Engineer: A lone phenylalanine sits on the N-terminal tail of our target, a helix-turn-helix transcriptional regulator from Burkholderiaceae, just ahead of a short strand.

The target sequence is MLFPIIAATLGKRELDVLRLVAAGLTSKEIGKKLKISPRTVSKHRENLMRKLQIHDMAGLLRIANSLR

The starting minibinder, 87 residues long, is SPPEIAIIVEGDEPMTASLEGNTLTIRYAGEEFSVSLDENPEAALEELARRIAERLNVKVLVLINGVVIEVHPDEDGRLVIRVTREQ

Backbone model:
Amino acid sequence: MLFPIIAATLGKRELDVLRLVAAGLTSKEIGKKLKISPRTVSKHRENLMRKLQIHDMAGLLRIANSLR
Amino acid sequence: SPPEIAIIVEGDEPMTASLEGNTLTIRYAGEEFSVSLDENPEAALEELARRIAERLNVKVLVLINGVVIEVHPDEDGRLVIRVTREQ
């Protein structure tokens, strides 16, 4: 049986964003904590979703919840 | 649908993965890592994560069937491994 395998690298900012999503923070709260704009946070979320091959927020939250 | 296996490495370069039969090969940063997924894929992926984290001094996350394996070196160079089971 073949399993779909996702292999990706995340930069430091993308990993920071992923962990803060797992902690329940909104993009605005993440921006304040990382001292970057909410737009920049959204860009990091888009990049990590693309790298992780996730097409919606439910997939992102599922991975983030696995990290709690 | 959710991925059955996800391998996430801290870094800025592209990573590729290939599966030939039950042998998983990861190519990243000029390195190549291979493990067999035949009998115990969870243990094999933990070993793979340990090898990557140790050689490249980076954090590695593996998600397999609801299990999260996090491997990273601490400040002394020792590998810290955390396994979380959702079920």

How do they meet?

Analyst: The binder's first strand pairs with the target's strand through backbone hydrogen bonds to target Ile6, Ala8 and Leu10, while other parts of the binder rest against the target's helices. Every structure and binding effect here is predicted by computation, and none is measured.

Engineer: Round one swaps binder Met15→Phe. What happens?

Analyst: It underperforms in silico, so the starting design remains the current lead. The ring keeps this loop position's contacts with target Ala7 and Ala8 and adds Thr9, but binder Glu70 loses its salt bridge to target Arg19. The rigid ring may shift how the binder sits.

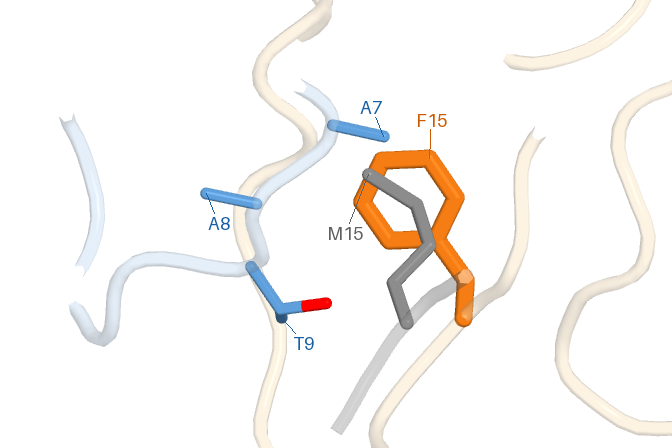
Binder Met15→Phe beside target Ala7, Ala8 and Thr9, with the old side chain gray, the new one orange and target residues blue. In every panel, a dashed line is a polar contact in that particular model; a bond that most other predictions lack is treated as absent in the text.

Engineer: What about Pro2→Leu, near the binder's N terminus?

Analyst: The modelled interface is about as good as before, and proline stays. Leucine still lies against target Arg62 and also reaches Ile63, with no evident benefit.

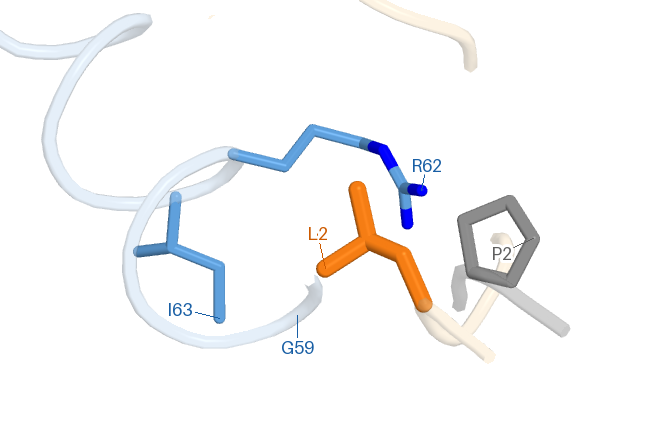
Binder Pro2→Leu with target Gly59, Arg62 and Ile63.

Engineer: And Ala6→Ile, in the binder's first strand?

Analyst: This is expected to be a stronger binder and becomes the current lead. Alanine only grazes target Ile6, whereas isoleucine reaches Ile63 on a target helix, a contact that binder Leu63 gives up. Binder Pro3 and Ile5 also pick up target Phe3, and binder Ile7 picks up target Ala7. The larger hydrophobic side chain probably helps seat the whole strand.

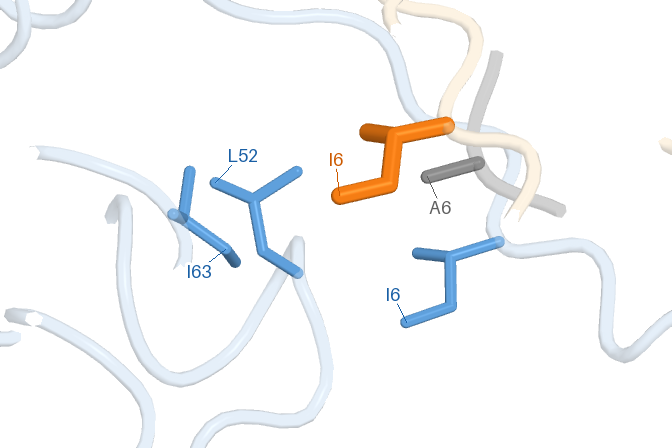
Binder Ala6→Ile with target Ile6, Leu52 and Ile63.

Engineer: Round four is Ile7→Val + Leu19→Ala.

Analyst: It performs about the same in silico, and neither swap is kept. Valine preserves the backbone hydrogen bonds to target Ile6 and Ala8 but loses touch with Ala7. In the binder's second strand, alanine hardly reaches target Ile5, which leucine rests against. The intact strand pairing may be why the trimming is tolerated.

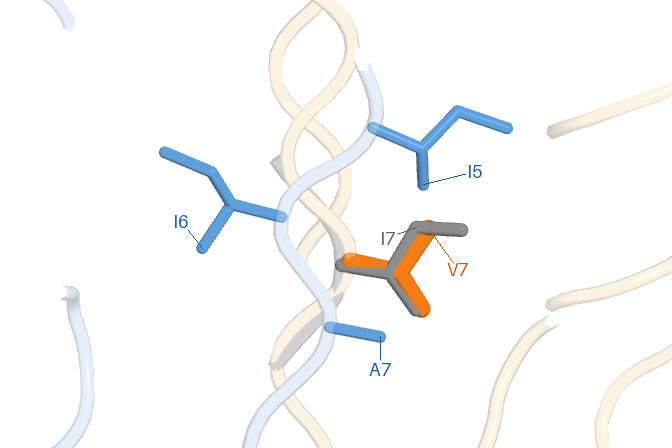
Binder Ile7→Val with target Ile5, Ile6 and Ala7.

Engineer: How does Ile5→Met + Glu70→Leu fare?

Analyst: The modelled interface deteriorates sharply, and both are dropped. Methionine holds the first strand's backbone bonds and the contact with target Ile5, but loses target Phe3. In the sixth strand, leucine gives up the salt bridge to target Arg19 and merely brushes Ser66. Binder Ile6 also shifts from target Ile63 to target Ile6. Either swap, or both, could be responsible.

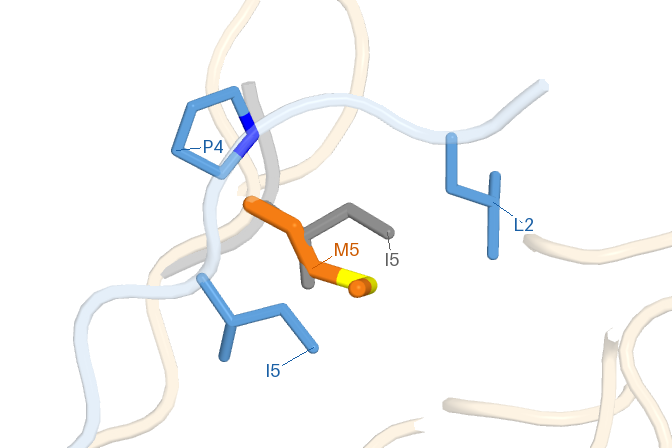
Binder Ile5→Met with target Leu2, Pro4 and Ile5, the old binder overlaid on the new pose.

Engineer: What does Ile8→Leu do?

Analyst: It gives what is expected to be a weaker binder, so isoleucine stays. Both isomers reach from the first strand to target Leu10 and Leu52, so the local contacts don't explain it. Farther off, the salt bridge that binder Glu4 makes to target Arg62 in the current lead disappears, perhaps because different branching nudges the strand.

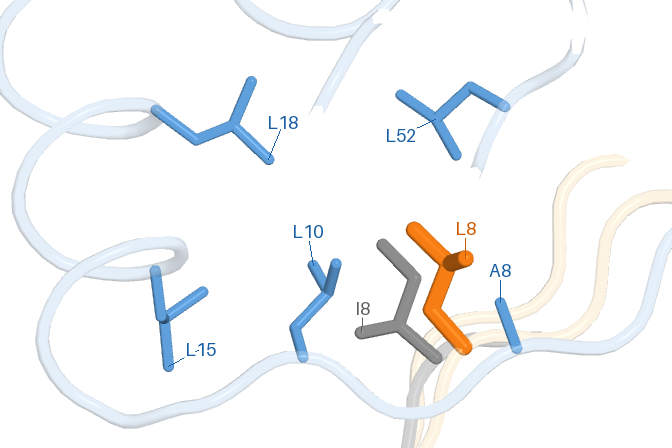
Binder Ile8→Leu among target Ala8, Leu10, Leu15, Leu18 and Leu52.

Engineer: Round seven is Pro41→Val, in the binder's first helix.

Analyst: Predicted binding is essentially unchanged, and the swap is left behind. Neither residue has a lasting contact with the target in this design.

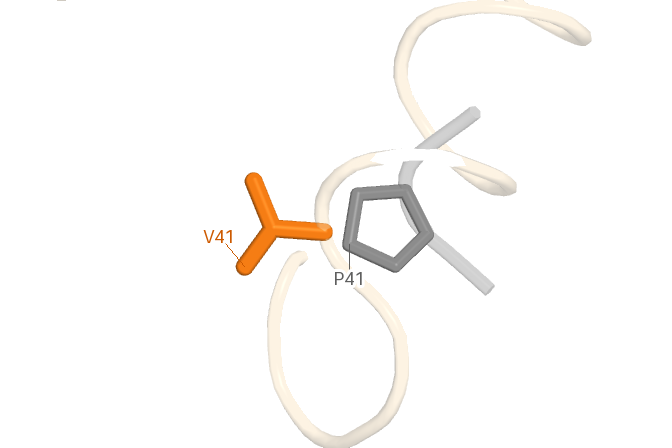
Binder Pro41→Val, with no target residue near enough to draw.

Engineer: And Ile6→Val + Glu70→Leu?

Analyst: The pair underperforms the current lead in silico and is discarded. Valine, one carbon smaller, only skims target Ile63 and Ile6, and leucine replaces the salt bridge to target Arg19 with no stable contact. Binder Glu4 loses its bridge to target Arg62 too. That fits a need for reach at binder position 6, though this round cannot separate the swaps.

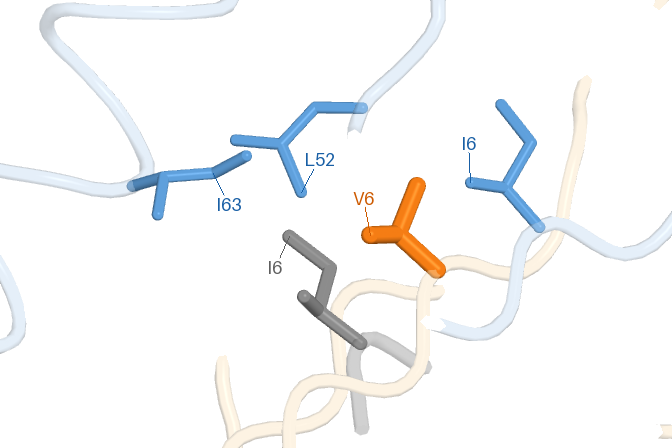
Binder Ile6→Val with target Ile6, Leu52 and Ile63.

Engineer: What about Glu10→His, farther along the first strand?

Analyst: The modelled interface deteriorates, so glutamate remains. Histidine adds target Gly11 and Lys12 to the existing contact with Leu15. However, binder Pro3 loses target Phe3, binder Ile7 loses target Ala7, and the Glu4 salt bridge breaks. Gains at one end of the strand seem to cost contacts at the other, and an acid may also suit the nearby lysine better.

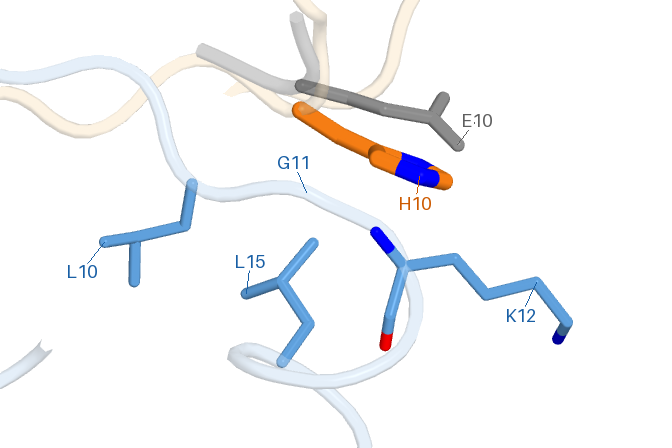
Binder Glu10→His with target Leu10, Gly11, Lys12 and Leu15.

Engineer: Round ten is Tyr28→Phe, in the third strand.

Analyst: It comes out level in silico and is not carried forward. Either ring lies against target Thr9, suggesting that the hydroxyl adds little. Binder Val68 loses touch with target Leu67 at no apparent cost.

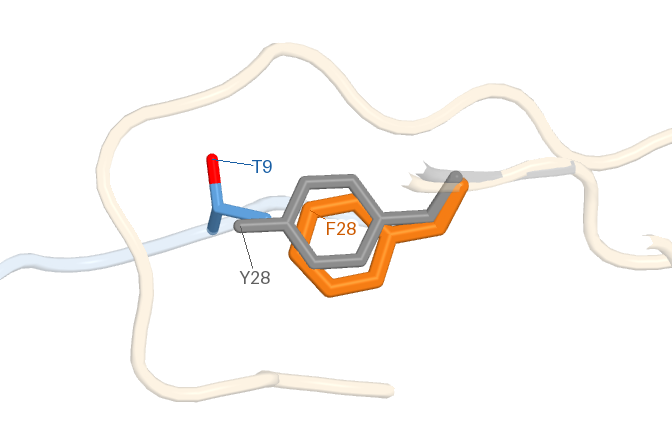
Binder Tyr28→Phe beside target Thr9.

Engineer: How about Ile64→Phe, in the fifth strand?

Analyst: This design outperforms the current lead in silico and replaces it. Isoleucine has no consistent target contact, but phenylalanine meets target Phe3. Binder Pro2 also gains target Phe3, and binder Glu4 gains target Pro4. The longer aromatic side chain plausibly gives the target's ring a surface to settle on, steadying the tail.

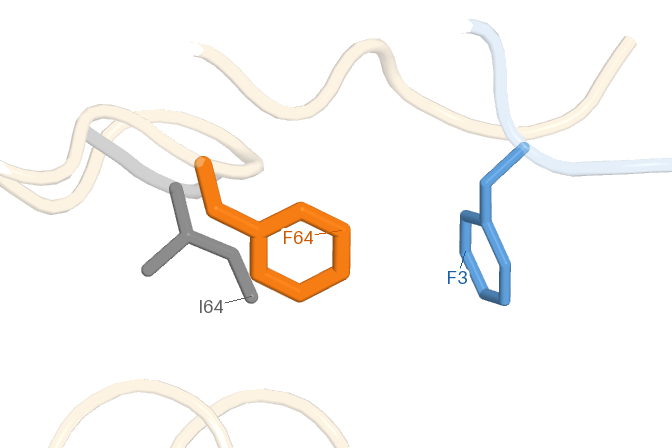
Binder Ile64→Phe beside target Phe3.

Engineer: Round twelve is Gly11→Ser + Leu19→Gln.

Analyst: The modelled interface improves, and both swaps join the current lead. In the loop after the first strand, serine keeps the backbone bond to target Leu10 and adds contact with Thr9. Glutamine retains leucine's contacts, by now target Leu2, Phe3 and Ile5, and adds a hydrogen bond to the Phe3 backbone. An amide suits a tail with hydrophobic side chains and an available backbone.

Elsewhere, binder Asn22 bonds to the backbone of target Met1, while binder Val9 and Leu24 gain target Thr9 and Ile5, respectively. Neither swap can be credited alone.

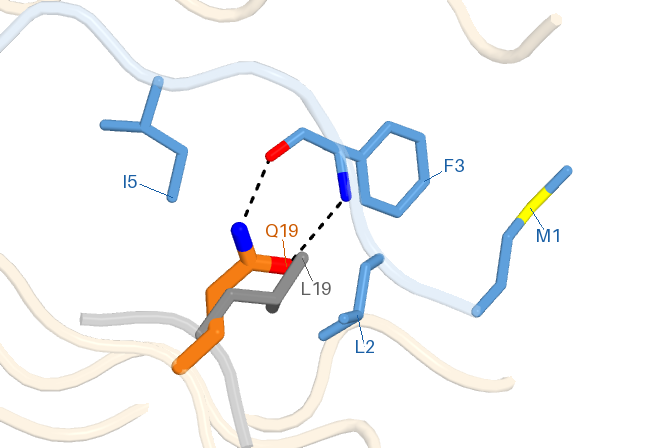
Binder Leu19→Gln with target Met1, Leu2, Phe3 and Ile5.

Engineer: What does Pro2→Leu do on this background?

Analyst: It is expected to bind about equally well, so proline stays. Proline now touches target Met1 and Phe3, and leucine touches Leu2 and Phe3, apparently an even trade of hydrophobic neighbours.

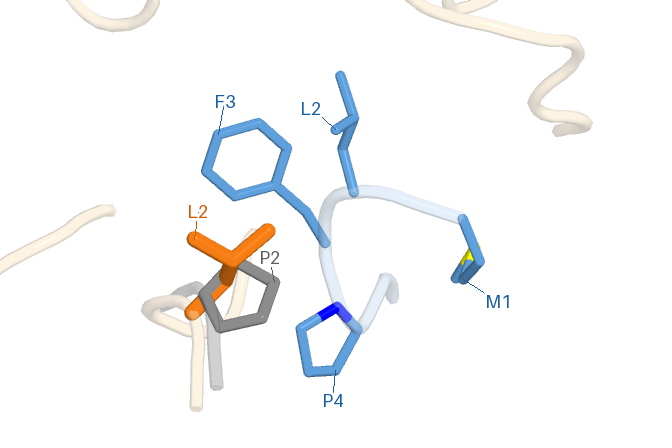
Binder Pro2→Leu with target Met1, Leu2, Phe3 and Pro4.

Engineer: And Glu4→Phe + Leu37→Pro, both in binder loops?

Analyst: That is expected to be a far weaker binder, and neither swap survives. Phenylalanine keeps target Pro4 and adds Ile6, but cannot form the salt bridge to Arg62. Proline touches target Phe3 as leucine does, though it could strain its loop. The lost charge pair is a plausible cause, but it isn't isolated here.

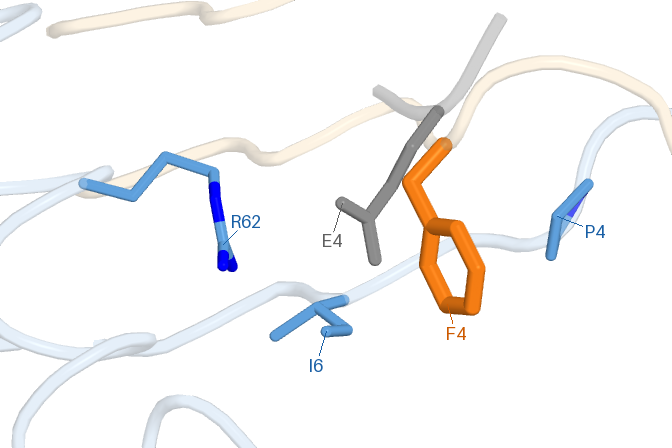
Binder Glu4→Phe with target Pro4, Ile6 and Arg62.

Engineer: Round fifteen combines Pro2→Leu + Glu13→Asp.

Analyst: The modelled interface holds steady, and the current lead stands. Leucine this time matches proline's contacts with target Met1 and Phe3. Aspartate preserves the hydrogen bond to target Thr9, which comes from the binder's loop backbone and so probably depends little on the side chain.

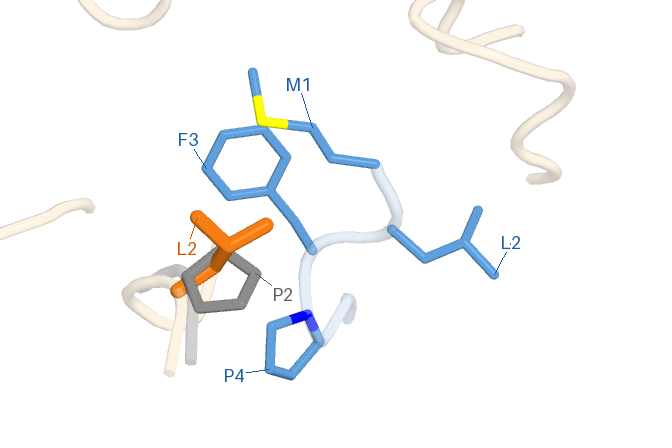
Binder Pro2→Leu beside target Met1, Leu2, Phe3 and Pro4.

Engineer: What comes of Asp12→Glu + Tyr28→Trp?

Analyst: It underperforms in silico, so both are set aside. Either acid in the loop makes only glancing contact around target Gly11, while tryptophan largely loses tyrosine's contact with target Thr9. Binder Pro2 and Pro3 let go of target Phe3, and binder Glu4 trades its salt bridge for more contact with the tail. The bigger ring may fit poorly, although the swaps weren't separated.

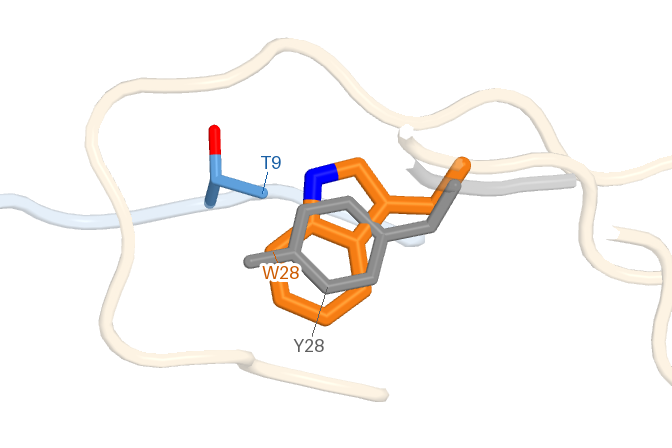
Binder Tyr28→Trp beside target Thr9.

Engineer: And Glu13→Tyr + Glu70→Trp?

Analyst: The result is roughly a tie in silico, and neither is adopted. Tyrosine keeps the backbone bond to target Thr9. Tryptophan forfeits the salt bridge but lies against target Leu15 and Arg19. That may compensate in a way leucine did not, so the bridge itself appears replaceable.

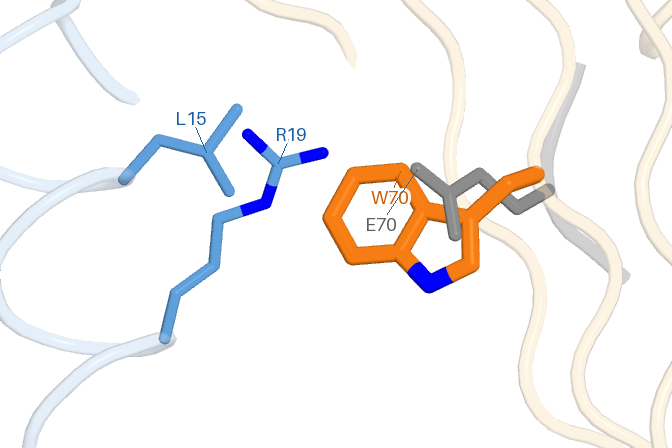
Binder Glu70→Trp with target Leu15 and Arg19.

Engineer: Which design comes out best overall?

Analyst: The one from round twelve, carrying Ala6→Ile + Gly11→Ser + Leu19→Gln + Ile64→Phe. It is expected to be a much stronger binder than the start, and its interface is predicted with confidence.

Its sequence is SPPEIIIIVESDEPMTASQEGNTLTIRYAGEEFSVSLDENPEAALEELARRIAERLNVKVLVLFNGVVIEVHPDEDGRLVIRVTREQ

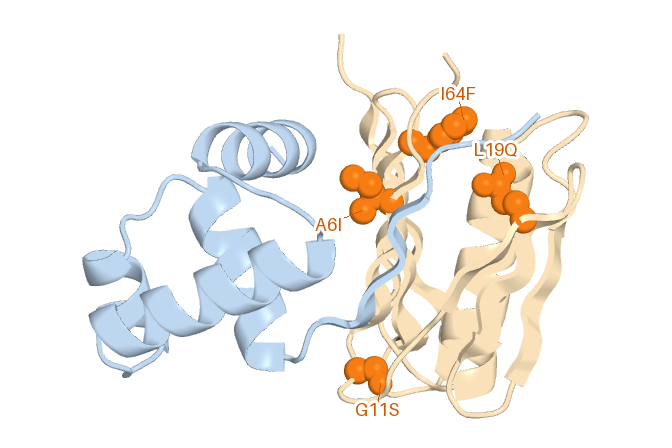
The whole final complex, with the target pale blue, the binder pale orange and side chains that differ from the start as orange spheres.

Engineer: So what does this target want from a binder?

Analyst: The predictions favor a strand whose backbone, at binder positions 5, 7, 9 and 11, pairs with the target from Pro4 to Leu10. Along it, they favor isoleucine at position 6 to reach target Ile63, and at position 8 against target Leu10 and Leu52.

They also favor a hydrophobic surround for target Phe3, with an aromatic ring at binder position 64 alongside binder Ile5. Binder Gln19 and Ser11 help as a pair, one bonding to the tail's backbone and the other meeting target Thr9. Glutamate is preferred to histidine at position 10, and binder Glu4 looks worth keeping, since its bridge to target Arg62 vanishes in several underperforming designs.

The swaps at binder positions 2, 13 and 41 are tolerated, as are phenylalanine at 28 and tryptophan at 70. The predictions disfavor phenylalanine at 15 and leucine at 8. With less certainty, because they come in pairs, they also argue against phenylalanine at 4, methionine at 5, valine at 6, glutamate at 12, tryptophan at 28, proline at 37 and leucine at 70. More broadly, they disfavor adding a local contact at the cost of established ones elsewhere along the interface.